# Minibinder design against a putative pterin-4-alpha-carbinolamine dehydratase

Target, a gammaproteobacterial protein or possibly one domain of it: MTLKQEHCEACRADAPAASQAEIGAWRDEIPDWKLIEEEGVQKLERQFSFPDFVAAMAFTGKVAALAEAEGHHPALLTEWGKVTVTWWSHKLRGLHRNDFICAARTDALAND

Starting binder, 82 residues: DNSYYFNFFFFSIEIEGDNLEAEAKDLRYRGRIVKVEKDGDRIRIEVRDKDGELLWVFVFRVKGLSEEEVREAFSKAFEAAR

Co-folded model of the target and the binder:
């Protein structure tokens, strides 16, 4: 089963953050996403390009709908011609499989 | 004169002034806290649940856009989210 076919599951506050081995394996399915770290918190980040602000906003809306449906939410920075999407798990202050699922499904929204 | 009204995804908000805190009016999202800050060409919207946990961070850069263009863009995002 690929990441883009999965749905997010409830993430308990005491769940372990993804191991480095898990992160490495799951990143293979989302190669365009960067692994970044902010204030000790690992995150997945990708920028998506569009012709103008209206197109960028429309994509922002699609990601918002995905996040509400899955019960898992990203940070979204929307600029003229660009949307930066950042996934991480707040409760873990790091990464969970849900972040990789949502990253893969975000990619699928961009390919429509 | 700094009042804004948006249909924003699954809730409606009414904002007065440049830096406001507001709650979602849609019953499905009642109890969510919406904070909106406008600083120059940047609009930041934070959404938290009733316990104060961060759900959303939206940041929009609107440099060079009219108020009407901004409203149209938010309308497009709302339609796309349906």
């Amino acid at each position: 089963m690929t990441l883009k076919q999965e749905h997010c599951e409830a993430c308990r506050a005491d769940a372990p953050a993804a191991s480095q081995a898990e992160i490495g394996a799951w990143r293979d399915e989302i190669p365009d996403w960067k692994l970044i770290e902010e204030e000790g918190v690992q995150k997945l980040e990708r920028q998506f390009s569009f012709p103008d602000f209206v197109a960028a906003m429309a994509f922002t809306g699609k990601v918002a709908a995905l996040a509400e449906a899955e019960g898992h939410h990203p940070a979204l920075l929307t600029e003229w011609g660009k949307v930066t999407v950042t996934w991480w798990s707040h409760k873990l202050r790091g990464l969970h499989r849900n972040d990789f699922i949502c990253a893969a499904r975000t990619d699928a929204l961009a390919n429509d | 004169d700094n009042s804004y009204y948006f249909n924003f995804f699954f809730f409606s908000i009414e904002i007065e002034g440049d830096n406001l805190e507001a709650e979602a009016k849609d019953l499905r999202y009642r109890g969510r806290i919406v904070k909106v800050e406008k600083d120059g060409d940047r609009i930041r919207i934070e959404v938290r649940d009733k316990d104060g946990e961060l759900l959303w961070v939206f940041v929009f850069r609107v440099k060079g856009l009219s108020e009407e263009e901004v409203r149209e863009a938010f309308s497009k995002a709302f339609e796309a989210a349906r």

The site combines a target strand, A75 to E79, with a helix face running from F53 to E68 and nearby residues such as H73, P74 and H90. The binder's sixth strand pairs with the target strand through backbone hydrogen bonds, while its helix lies against target F53 and M57. All structures and binding effects described here come from computation, not from experiment.

Each design is made from the running best and compared with it. Mutations are always in the binder.

## The paired strands

The first design combines V59L and R61N. Binder V59 hydrogen-bonds through its backbone to target L76 and T78 and rests on L77, while binder R61 bonds to the T78 backbone and forms a salt bridge with target E79. The modelled interaction is essentially unchanged, and the starting binder stays the running best. Leucine repeats valine's contacts. Asparagine loses the salt bridge but still touches E79, and the backbone bonds survive, which may be why the changes matter so little.

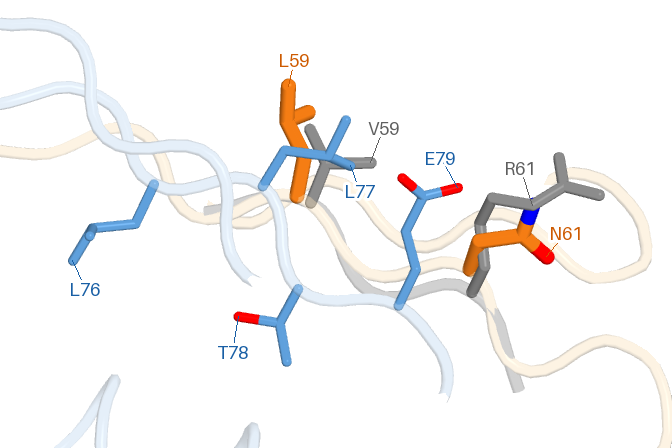
V59L and R61N beside target L76, L77, T78 and E79, with old side chains in gray, new ones in orange and target residues in blue. Only one of the repeated predictions is pictured each time, with dashes for its possible hydrogen bonds; a bond that most other predictions lack is treated as absent in the text.

V57I alters a strand residue that sits against target A75 and shares backbone hydrogen bonding with L76. It is predicted to improve binding and is carried forward. The partners stay the same, so the contacts offer no clear explanation. Isoleucine keeps the β-branching that suits a strand, and its extra carbon may fill the space by A75 better.

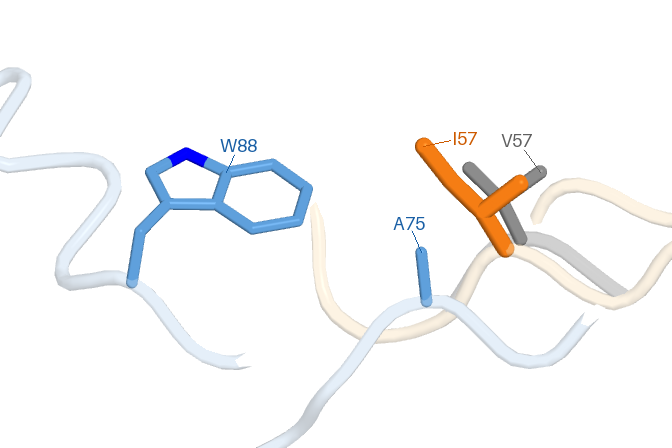
V57I with target A75 and W88.

## Around the target's F53 and M57

A73G and K76A both shorten side chains on the binder helix, where A73 contacts target F53, V54 and M57, and K76 lies against V54. By the model, this design is more likely to bind, and it becomes the running best. G73 only grazes its neighbors, binder A76 meets target A58, and binder A80 now reaches target G61. Smaller residues may let the helix settle closer, although neither mutation can be credited separately.

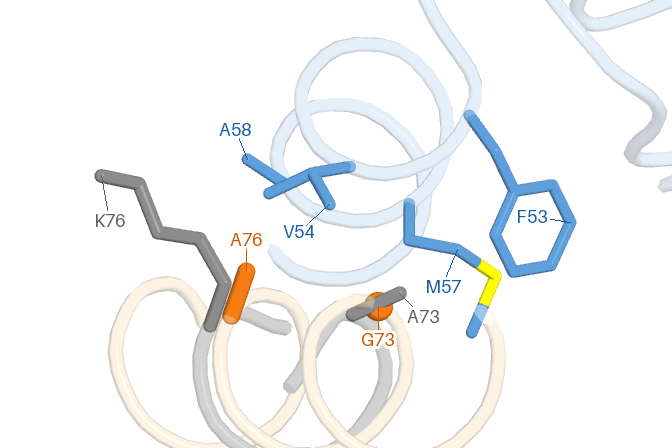
A73G and K76A facing target F53, V54, M57 and A58.

A76Y puts an aromatic ring in place of the alanine touching target A58. The modelled interaction gets weaker, so alanine stays. Tyrosine reaches target V54 as well as A58, but the added contact brings no benefit. Like the earlier lysine, it may be too large for the helix to sit well.

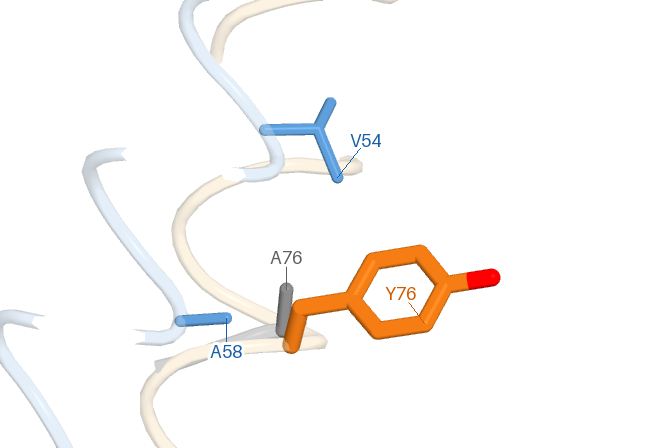
A76Y beside target V54 and A58.

G73V adds a branched side chain where glycine just brushes target F53, V54 and M57. It is predicted to impair binding severely and is dropped. Valine presses on F53, while binder L65 loses that residue and binder F9 loses target E68. Changes so widely spread suggest that the added bulk shifts the whole binder.

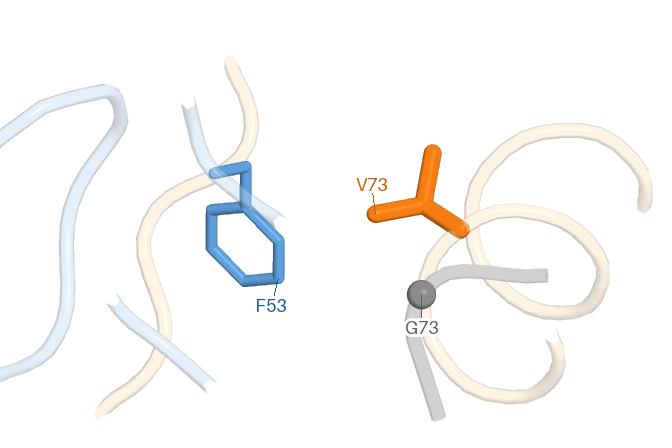
G73V near target F53, with the old binder laid onto the new pose.

The next design pairs G73I, at the same lightly contacting glycine, with F10G, which removes a loop ring that skims target E68. The model makes it far less likely to bind, and the running best stands. Isoleucine contacts target F53, V54 and M57, but binder A76 comes off A58, and G10 has no lasting contact. Crowding at position 73 would agree with the valine result, though F10G may contribute.

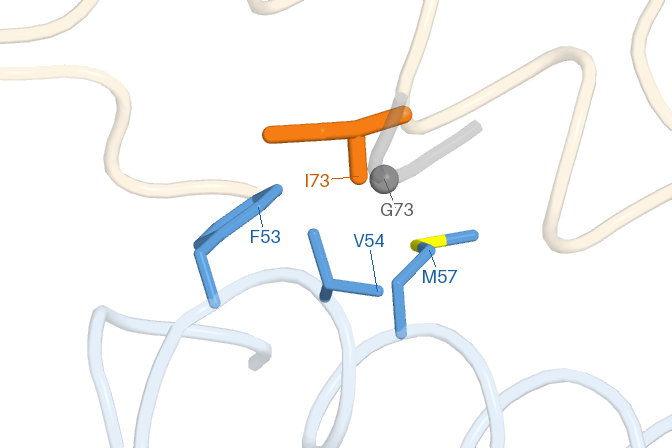
G73I against target F53, V54 and M57.

G73P and F74R change that glycine and its helix neighbor, a phenylalanine resting on target M57. The modelled interaction becomes much weaker, and neither is kept. Proline makes no stable contact, and arginine gives up M57 for a glancing touch on V54. Proline can distort a helix, and a charged group is a poor partner for methionine, so either could be responsible.

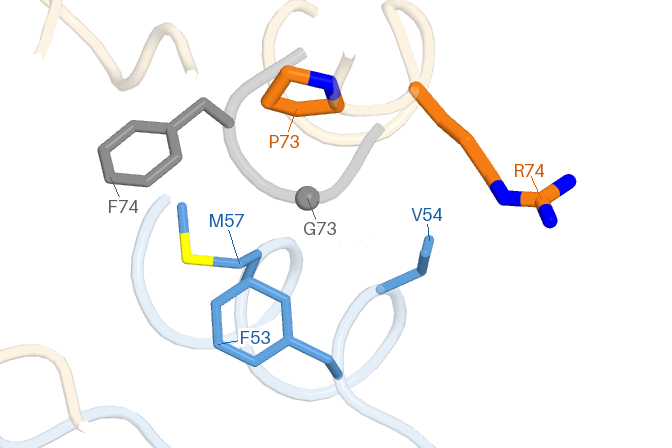
G73P and F74R near target F53, V54 and M57.

F60Y adds a hydroxyl to the strand residue lying on target M57 and T78, and V70G strips a helix side chain that is marginally in contact with target F53. Together they are predicted to impair binding greatly and are discarded. Both positions keep their partners, but binder R32 loses its salt bridge to target E68 and binder L65 leaves target W80. A buried hydroxyl or a loosened helix is plausible, and this design cannot distinguish them.

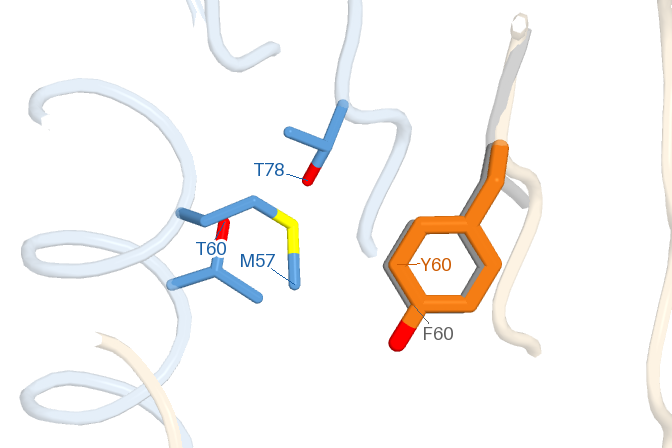
F60Y with target M57, T60 and T78.

## The strand and its flanking contacts

V59A trims the valine that touches target L77 and bonds to the L76 and T78 backbone. Predicted binding holds about level, and valine is retained. Alanine preserves all those contacts. Together with the earlier leucine, this suggests that the position works mainly through its backbone.

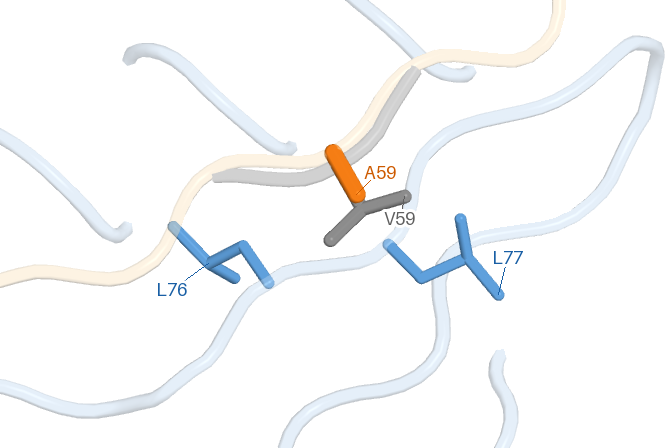
V59A beside target L76 and L77.

W56Y replaces a tryptophan that nestles among target A64, A67, E68, H73 and P74 and hydrogen-bonds to E68. The modelled interaction gets stronger, making this the running best. Tyrosine keeps those partners and adds a hydrogen bond to the A64 backbone, while binder I57 gains a backbone bond with target P74. The smaller ring probably places its hydroxyl well and lets the strand pairing extend.

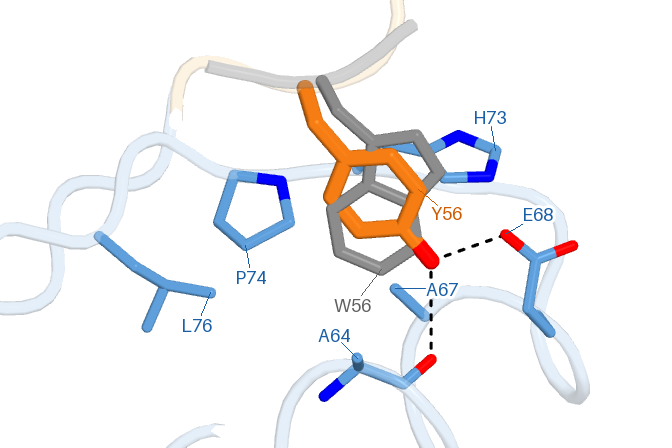
W56Y among target A64, A67, E68, H73, P74 and L76.

E53D shortens an acidic binder loop residue that hardly reaches target K91. The design is about as likely to bind, by the model, and is not adopted. Aspartate does form a salt bridge with K91, but at the edge of the site, competition from water may leave the pair little net value.

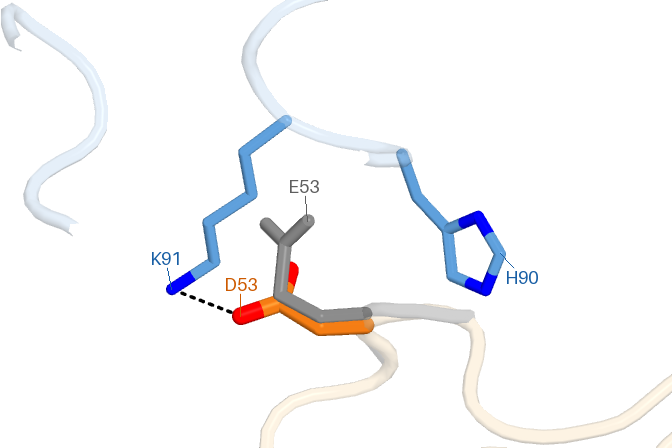
E53D near target H90 and K91.

F8S removes a ring on the binder's first strand that contacts target A64, while A81Y adds one at a helix position touching target G61. There is no clear predicted change, so the running best remains. Serine falls out of contact, and tyrosine spreads across target G61, A64, A65 and E68. The gain may offset the loss, or both may be minor.

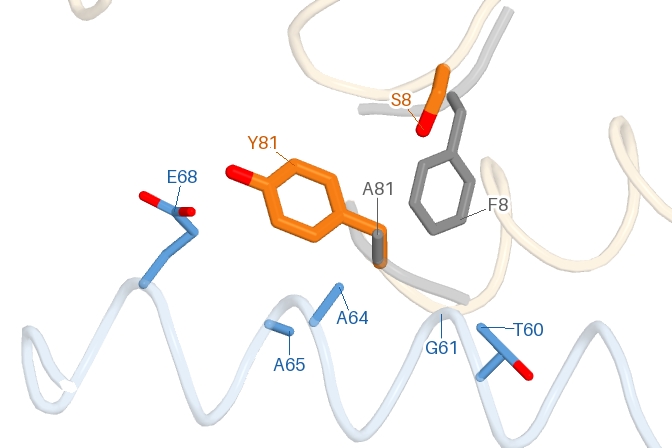
A81Y and F8S with target T60, G61, A64, A65 and E68.

L65W enlarges a loop residue lying on target F53 and W80, and comes with G73I at the glycine that skims F53, V54 and M57. The pair is predicted to impair binding and is set aside. Both new side chains contact F53 and W80, while binder A76 and A80 lose target A58. Bulk at position 73 again seems to displace the helix, though the tryptophan's role is unresolved.

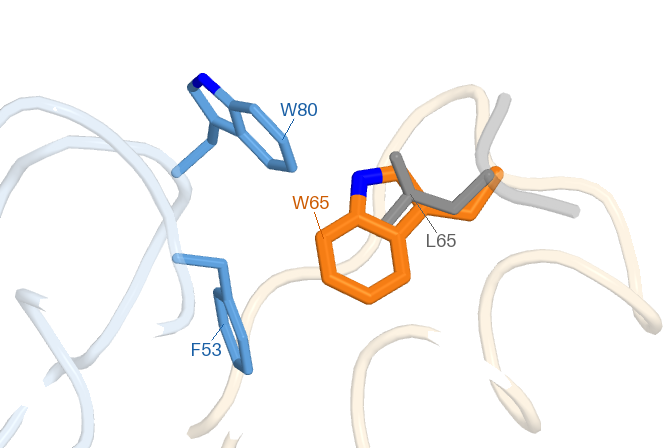
L65W beside target F53 and W80, with the old binder laid onto the new pose.

## The edges of the interface

A24I changes a third-strand residue with no regular target contact. It comes with R61N, replacing the arginine that touches target L77, bonds to the T78 backbone and forms a salt bridge with E79. This design is more likely to bind, by the model, and both mutations are carried forward. Asparagine keeps the backbone bond and hydrogen-bonds to E79, while I24 remains out of contact. Isoleucine might stabilize the binder's own sheet, but since R61N also appeared in a neutral pair, the source of the gain is uncertain.

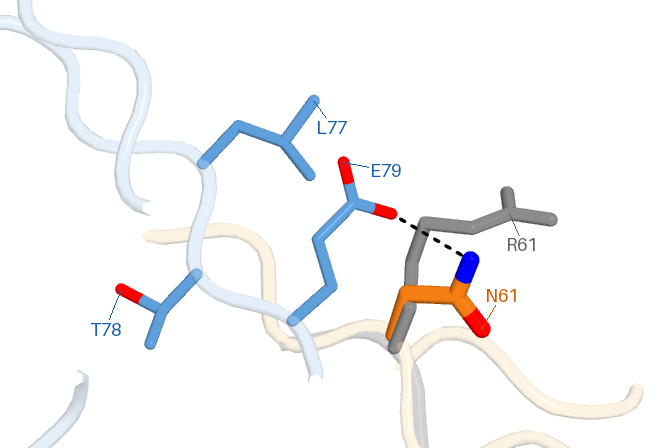
R61N with target L77, T78 and E79.

E53D is then made on this new background, where the binder's glutamate still only grazes target K91. The modelled interaction again stays about the same, and glutamate remains. The salt bridge to K91 reappears, supporting the inference that it is worth little.

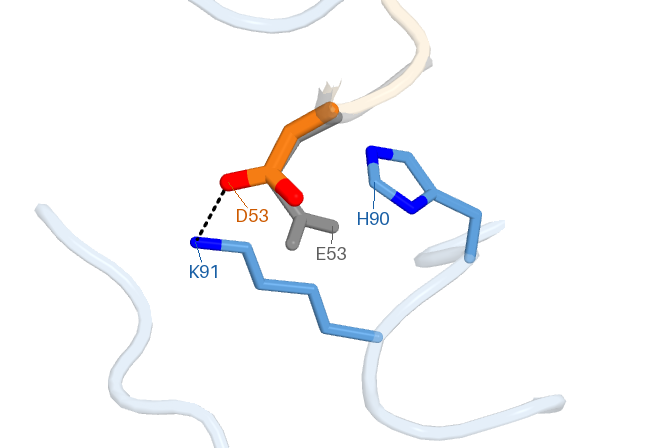
E53D beside target H90 and K91.

D1S alters the binder's N-terminus, which has no lasting target contact, and R32Y replaces the loop arginine paired with target E68. Predicted binding is little affected, and neither is kept. Both new residues stay clear of the target, so the salt bridge goes, but binder Y29 now hydrogen-bonds to E68 and may compensate.

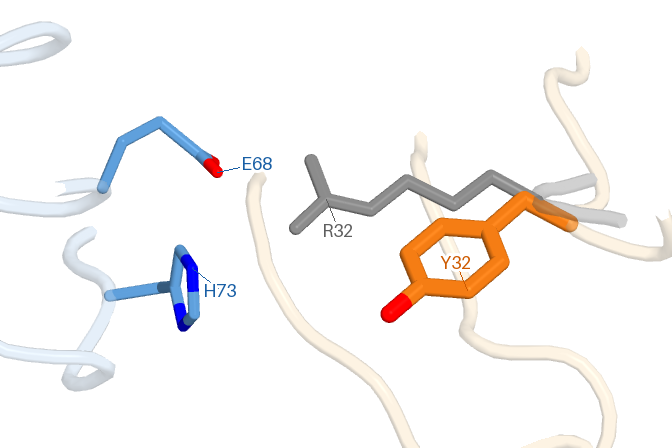
R32Y near target E68 and H73.

## What this target wants

The best design overall carries A24I, W56Y, V57I, R61N, A73G and K76A. It has a confidently modelled interface and is predicted to be far more likely to bind than the starting binder.

Final sequence: DNSYYFNFFFFSIEIEGDNLEAEIKDLRYRGRIVKVEKDGDRIRIEVRDKDGELLYIFVFNVKGLSEEEVREGFSAAFEAAR

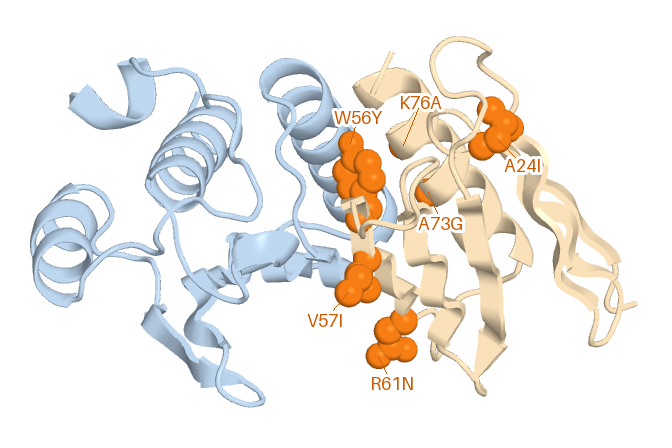
The final complex, with the target in pale blue, the binder in pale orange and side chains that differ from the start as orange spheres.

The predictions favor a binder strand paired backbone to backbone with target P74, L76 and T78. On that strand, they prefer tyrosine at 56, where it can hydrogen-bond to target A64 and E68, and isoleucine at 57 over target A75. Position 59 tolerates small or medium aliphatic residues, and asparagine at 61 is an adequate partner for target E79.

Across the target helix, the favored arrangement keeps binder F60 and F74 on M57 and binder L65 on F53, although none was mutated alone. Beside them it needs small residues, with glycine at binder 73 and alanine at 76. Avoid branched side chains or proline at 73 and a large ring at 76, even where they add contacts. Salt bridges to target K91, E79 and E68 appear to deserve less attention than strand pairing and a close fit between the helices.